# A nanobody against a Pseudomonas protegens phage tail protein

The surface we are looking at has two parts: a set of strands and loops with exposed aromatic side chains, and a neighbouring helical region rich in arginine. It belongs to a phage tail protein from Pseudomonas protegens, and our binder is a nanobody that reaches both parts.

Here is the target: MADRYYLEVAEDSRVLFRFDNVVNRGSIPDSAKPVSPEVFAKTLERREGVPYLLEDGSIEFKLLSGMTPDERQARMERAWRDNELLRTGGLRDRHRDEAEIGIASTLSDDQYSELLGYIQALRAWPQSEYFPLIEHRPAPPFWLAEQTQ

And here is the starting nanobody: QVQLQESGGGLVQAGGSLTLSCAVSGLTLDILLVGWFRQAPGKEREFVAAILWDGSRTYYTDSVKGRFTISRDNAKNTVFLQMNSLKPEDTAVYYCAALDLLSYNYLYNPDDYDYWGQGTQVTVSS

The two are predicted to dock like this:
């Protein structure tokens, strides 16, 4: 029976990759382990450190040894960017699905174009001269910024 | 800041071989993985192959398994993609990309990769 959620972990139990069998774009490696939806969701939480899959099946976030304060800031800022890519990628995929099945789009053509531009800026953010300074983050489209909690 | 520079693209006949290189430079972040994506005209970027930075594991999309080999030169911070038995459908711009250790790591999704090269054209004539 195929499970939905999988994690690939290193020998030291650090989570390397996440796979969602419903939306995954490629084959799930044989080395990946099935996990519960709760465990999978835990790996997505914004925490300092990186997730480890413990022997009891739980997730613990641990700081990597030797990280400087600047490296911690950069990793937290990348985590912010990755969560934005997840959120905006979901909106992009929804728009594409709506177009493919021929139903009315949730986003206007202008909103979709703005979304794609924001996604591209997010991809480029870690290579920016100003990374990881929060005040220089790519600016989301006005309509998207109103969706943050 | 991590920088990626591809080289080795070009024109090759079907059945031929080509080696792409990706030079990795920069000082500030641990790289988990370096890999290759490709983009044919009118198509989305698609995952091709990747290697963990420590060299311990490699990953390939199904269409290139047995034909392409990814490797890393420990001495030079360079990742190679050996492409054999090339087909016209392999024609694309090939991009080197790198993934950081932190947070949301989806191997196959180009949106999750932090650093990208400029791309190098590979053209396979029939």
């Amino acid at each position: 029976m195929a499970d939905r959620y999988y994690l690939e972990v290193a020998e030291d139990s650090r989570v390397l990759f996440r796979f969602d069998n419903v939306v995954n774009r490629g084959s799930i490696p044989d080395s990946a382990k099935p996990v519960s939806p709760e465990v999978f969701a835990k790996t997505l939480e914004r925490r300092e450190g990186v997730p480890y899959l413990l022997e009891d099946g739980s997730i613990e976030f641990k700081l990597l040894s030797g990280m400087t304060p600047d490296e911690r800031q950069a990793r937290m800022e990348r985590a912010w960017r990755d969560n934005e890519l997840l959120r905006t990628g979901g909106l992009r995929d929804r728009h594409r699905d709506e177009a493919e099945i021929g139903i009315a789009s949730t986003l206007s053509d202008d909103q979709y174009s703005e979304l794609l531009g924001y996604i591209q800026a997010l991809r480029a953010w870690p290579q920016s001269e100003y990374f990881p300074l929060i005040e220089h983050r790519p600016a989301p489209p006005f309509w998207l910024a109103e969706q943050t909690q | 800041q991590v920088q990626l520079q591809e080289s080795g693209g070009g024109l090759v006949q079907a059945g031929g071989s080509l080696t792409l290189s990706c030079a990795v430079s920069g000082l500030t972040l641990d790289i988990l993985l370096v890999g290759w994506f490709r983009q044919a005209p009118g198509k989305e970027r698609e995952f091709v192959a990747a290697i963990l930075w420590d060299g311990s594991r490699t990953y390939y999309t199904d269409s290139v398994k047995g034909r392409f080999t990814i490797s890393r030169d420990n001495a030079k911070n360079t990742v190679f993609l050996q492409m054999n038995s090339l087909k016209p459908e392999d024609t694309a711009v090939y991009y080197c990309a790198a993934l950081d250790l932190l947070s949301y790591n989806y191997l196959y999704n180009p949106d999750d990769y932090d650093y990208w090269g400029q791309g190098t054209q590979v053209t396979v004539s029939s």

Numbering runs sequentially along each chain and follows no antibody scheme. Every structure and outcome here comes from computation, and none from experiment. Each candidate is made from the running best and compared with it.

## CDR3 and the strand edge

Here is the prediction for N105S/Y115V: binding is up. In the binder's CDR3, Ser105 keeps the backbone hydrogen bond to target Arg18, but gives up the asparagine's contacts with Leu16 and Phe17. Val115 loses the tyrosine's packing against target Gln127. The pose shifts, bringing binder Leu27 against target Met76 and Ala79. We cannot credit either swap alone, and both go forward in the new running best.

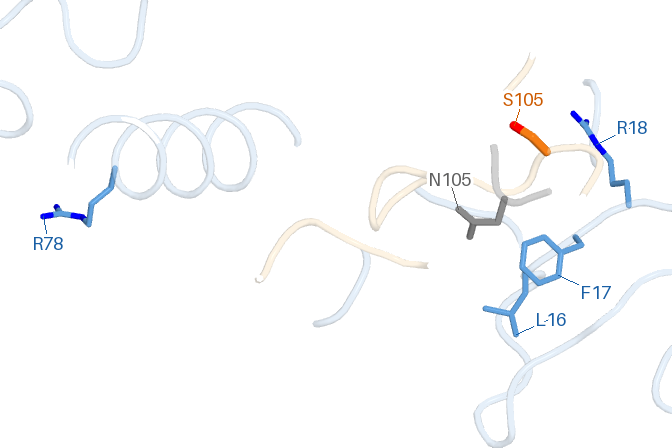
N105S beside target Leu16, Phe17, Arg18 and Arg78, with the old side chain gray, the new one orange and the target's residues blue. Only one of the repeated predictions is pictured each time, with dashes for its possible hydrogen bonds; the text follows the consensus of the predictions, so the two can differ.

## CDR1

Carrying L33N, the binder is predicted to interact far more weakly than the running best. Leu33 lies against target Phe17, and with asparagine there, no reliable pose emerges. A polar amide is presumably a poor partner for that ring, so leucine stays.

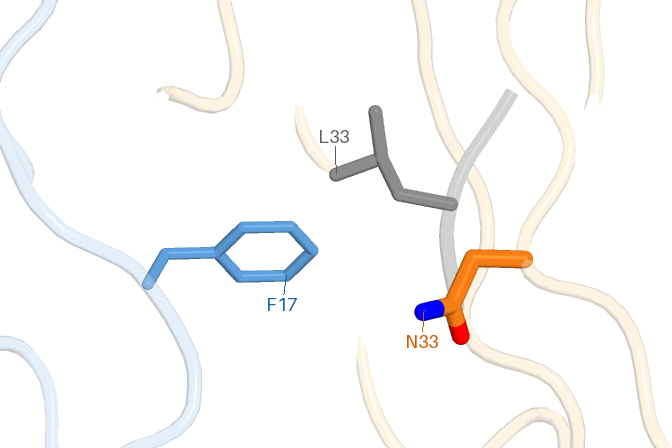
L33N with target Phe17.

Judged against the running best, L32P confers diminished predicted binding. Leu32 only grazes target Arg14, Leu16 and Phe17, and proline makes no lasting contact. The pose moves, and binder Leu52 comes off Phe17. Proline may be distorting the loop, and we keep leucine.

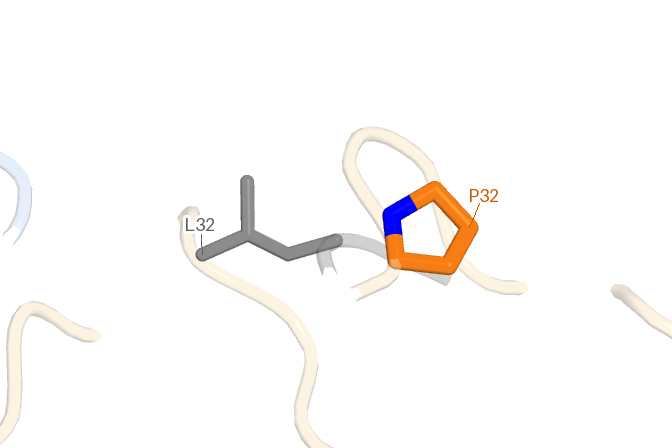
L32P, with the old binder laid onto the new pose.

## The middle of CDR3

Predicted affinity for the L101A/L107I candidate goes down sharply. Binder Leu101 rests on target Leu64 and hydrogen-bonds through its backbone to Arg14, while Leu107 sits against Phe17 and Phe19. The candidate finds no dependable pose. Either the shortening or the new branching could spoil the fit, and neither swap is kept.

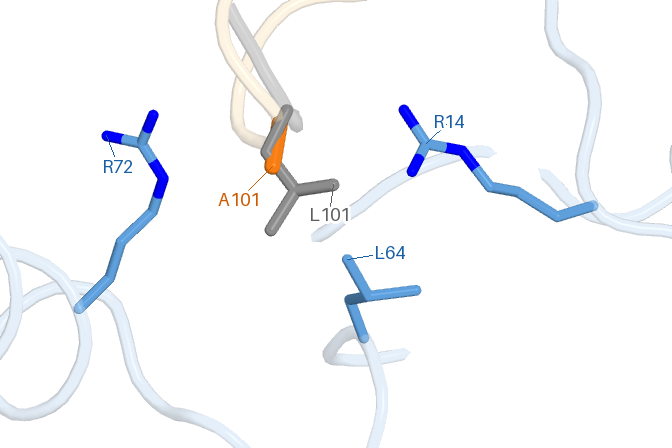
L101A near target Arg14, Leu64 and Arg72, with the variant laid onto the earlier pose.

With L102Q in place, the modelled binder plausibly binds about the same. Leu102 touches target Val50, Leu64 and Arg72, and glutamine retains only Leu64. This position seems to tolerate some polarity, but with no gain, leucine remains.

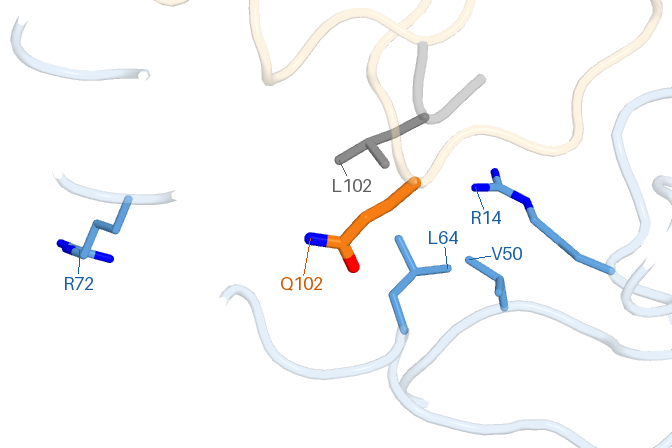
L102Q among target Arg14, Val50, Leu64 and Arg72.

With Y104R in place, predicted binding falls. Binder Tyr104 nestles against target Val15, Arg18, Val50 and Pro51. Arginine keeps the backbone hydrogen bond to Arg18 and reaches Leu44, but leaves the valines and proline as the pose shifts. It also puts positive charge near Arg18 and Arg46, a likely penalty. We set it aside.

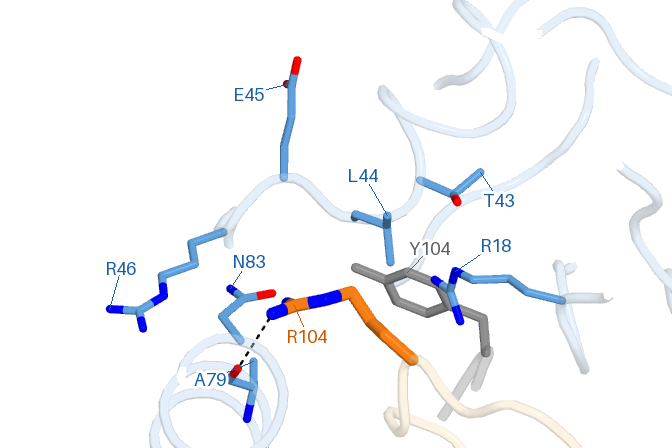
Y104R near target Arg18, Leu44 and Arg46, with the old binder laid onto the new pose.

Here is the computed call for Y104F: binding is down. Phenylalanine keeps most of the tyrosine's partners, trading target Val50 for Leu16 and Thr43, and the pose shifts. Only the hydroxyl is gone, and no hydrogen bond from it was evident, so the local contacts don't explain the drop. Tyrosine stays.

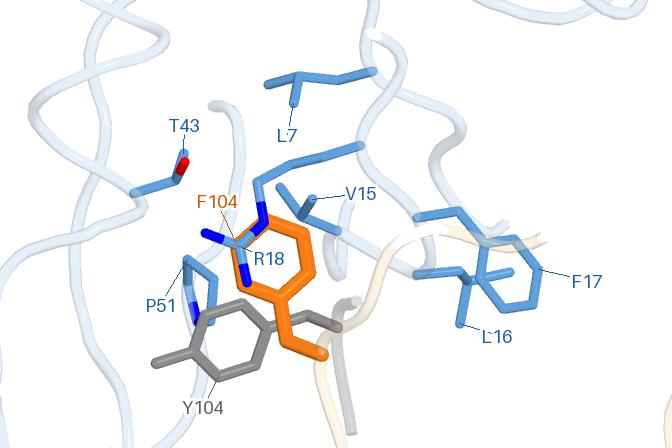
Y104F near target Val15, Leu16, Arg18, Thr43 and Pro51, with the old binder laid onto the new pose.

Carrying L102V, the binder forms a weaker predicted interaction than the running best. Valine leaves target Val50, Leu64 and Arg72 and meets Arg75 in a shifted pose. Since glutamine was tolerated, reach probably matters more here than hydrophobicity. We keep leucine.

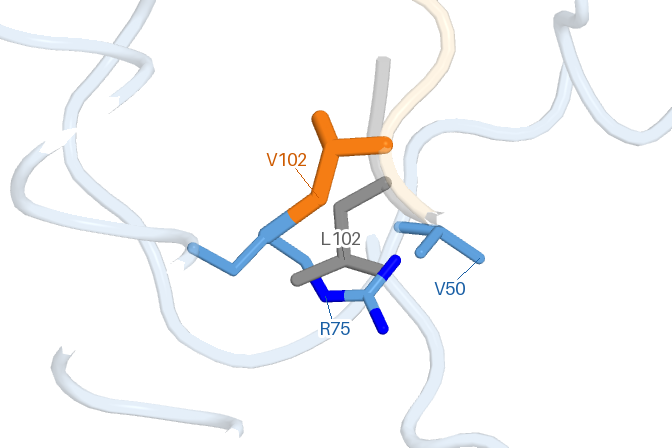
L102V with target Val50 and Arg75, the old binder laid onto the new pose.

Judged against the running best, S105W confers greatly diminished predicted binding. The backbone hydrogen bond to target Arg18 survives, but the large ring gains no steady packing and the pose moves. There may be too little room where these backbones meet, and serine stays.

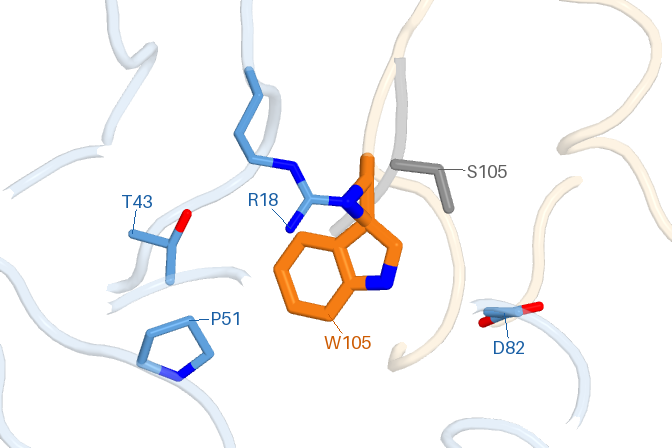
S105W near target Arg18, Thr43, Pro51 and Asp82, with the old binder laid onto the new pose.

## The helical face and nearby loops

Predicted affinity for the D112F candidate goes up. Binder Asp112 has no persistent partner, whereas phenylalanine settles against target Asp82, Leu85 and Leu86. Covering those leucines, and removing a negative charge near Asp82, plausibly explains the gain. As the pose shifts, binder Asp100 forms a salt bridge with target Arg78, and binder Leu27 leaves Met76 and Ala79, so that packing appears dispensable. This becomes the running best.

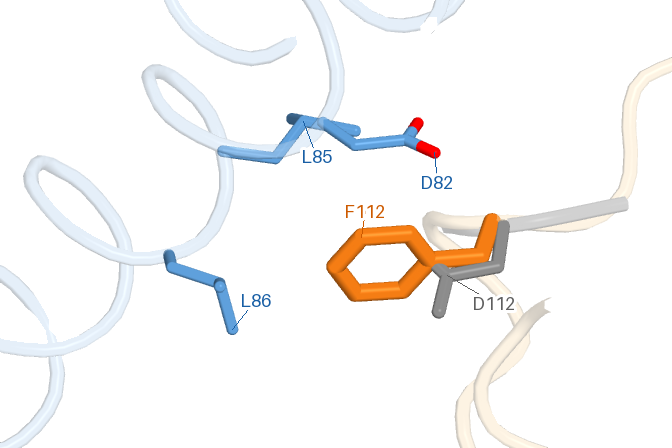
D112F with target Asp82, Leu85 and Leu86, the old binder laid onto the new pose.

With N109Y in place, the modelled binder plausibly binds worse. Asn109 just brushes target Arg25, while tyrosine packs against it and hydrogen-bonds to the Val23 backbone. However, a backbone hydrogen bond that the running best makes between binder Ser105 and target Leu16 disappears. That loss may outweigh the additions, and asparagine stays.

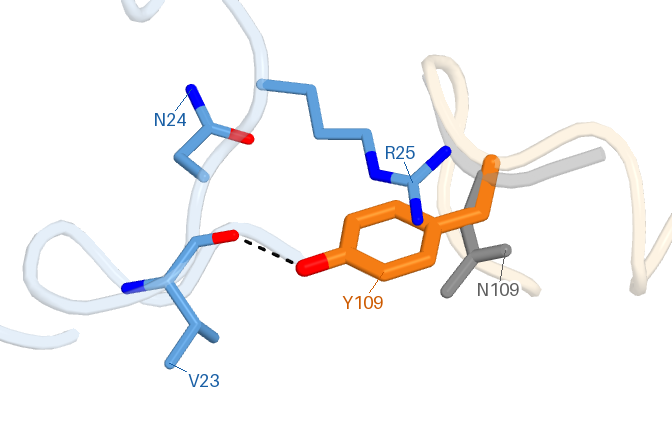
N109Y with target Val23, Asn24 and Arg25.

With D100E in place, predicted binding rises. Binder Asp100 pairs with target Arg78. Glutamate keeps that salt bridge, adds another to Arg75, and packs along Arg78. Its extra methylene apparently lets the same charge reach both arginines. Although binder Leu102 loses contact with target Met67 and Glu71, this is our new running best.

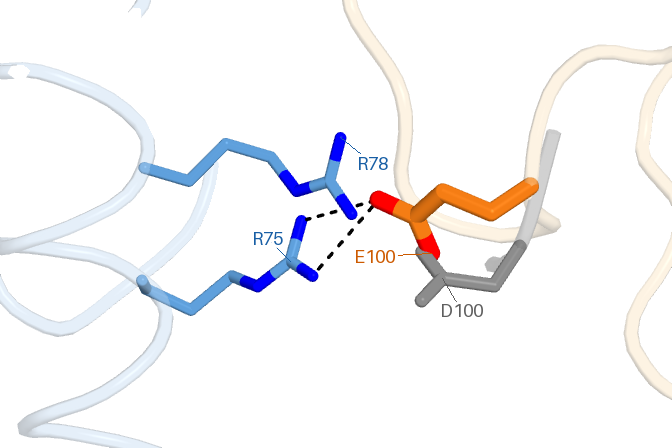
D100E with target Arg75 and Arg78.

## CDR3 along the strand and adjoining loop

Here is the prediction for S105I: binding is far down. Isoleucine keeps serine's backbone hydrogen bonds to target Leu16 and Arg18. New hydrogen bonds appear nearby, but binder Leu99 leaves target Phe17 and binder Glu100 loses Arg75. As with tryptophan, bulk here seems to disturb the loop's fit, so serine stays.

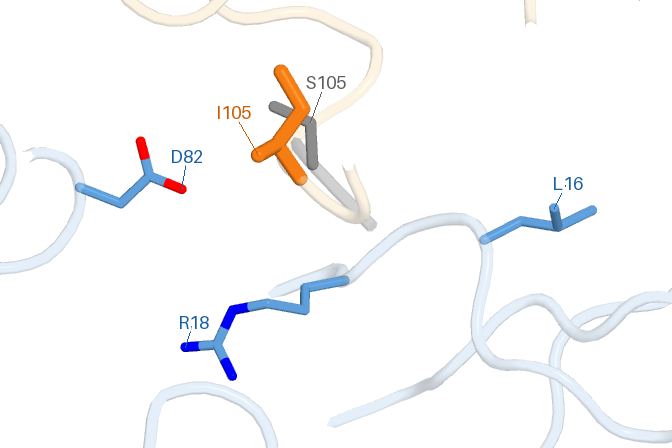
S105I with target Leu16, Arg18 and Asp82.

Carrying Y108K, the binder is expected to interact much more weakly than the running best. Tyr108 lies across target Phe19, Asn24 and Gly26 and hydrogen-bonds to the Ser27 backbone. Lysine keeps that bond and adds one to Ser27's side chain, but loses the packing. The flat ring seems to be what counts, and we retain it.

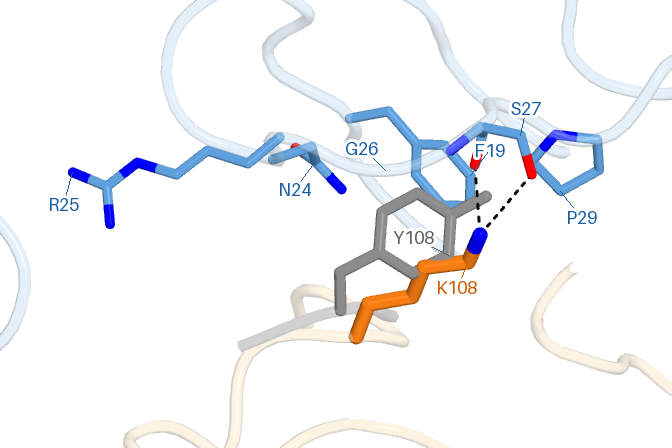
Y108K near target Phe19, Asn24, Gly26 and Ser27.

Judged against the running best, S103E/Y106L confers greatly diminished predicted binding. Binder position 103 only skims the target with either side chain, and glutamate finds no salt bridge. Leu106 keeps the tyrosine's contacts with target Arg18 and Leu86 but misses Phe40. Binder Leu99 also leaves Phe17, and Glu100 loses Arg75. We cannot divide the blame between the swaps, and neither is kept.

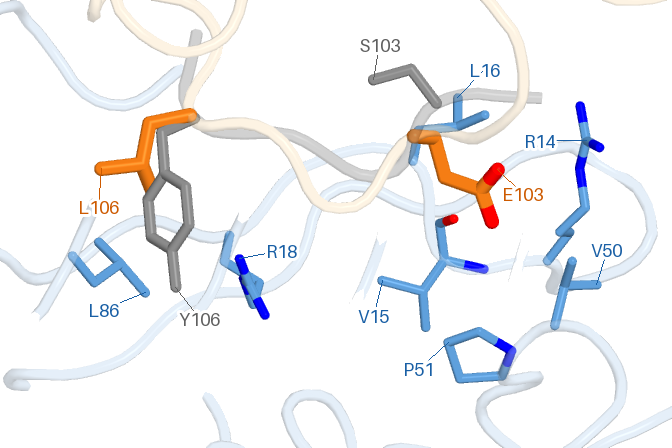
S103E/Y106L near target Arg14, Val15, Leu16, Arg18, Val50, Pro51 and Leu86.

## The interface as a whole

The best design overall carries D100E/N105S/D112F/Y115V. Its modelled interface is confident, and its predicted binding is far better than that of the starting nanobody.

Here is its sequence: QVQLQESGGGLVQAGGSLTLSCAVSGLTLDILLVGWFRQAPGKEREFVAAILWDGSRTYYTDSVKGRFTISRDNAKNTVFLQMNSLKPEDTAVYYCAALELLSYSYLYNPDFYDVWGQGTQVTVSS

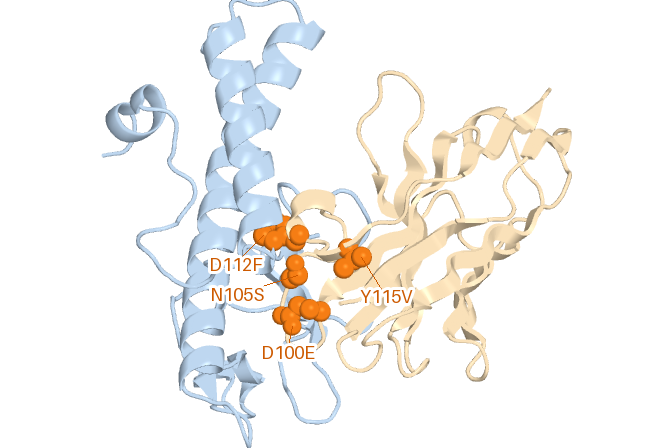
The final complex, with the target pale blue, the binder pale orange and side chains that differ from the start as orange spheres.

So what does this target want? The predictions favor a hydrophobic cluster around target Phe17, supplied by binder leucines 32, 33, 52, 99 and 107 together with Tyr59. They favor tyrosine at binder positions 104 and 108, and a small residue at 105, whose backbone pairs with target Leu16 and Arg18. Binder position 102 appears to need reach more than strict hydrophobicity. Leu101, Tyr106 and Leu107 are safest retained, though none was changed alone.

On the helical face, the predictions favor phenylalanine at binder 112 over target Leu85 and Leu86, and glutamate at 100 to span Arg75 and Arg78. Binder Asp111 and Asp114 add salt bridges to target arginines, although their worth is untested.

They discourage proline at binder 32, a polar amide at 33, positive charge at 104, bulk at 105 and loss of the ring at 108. And as tyrosine at 109 suggests, a new peripheral contact may not pay if it loosens the backbone pairing at the centre.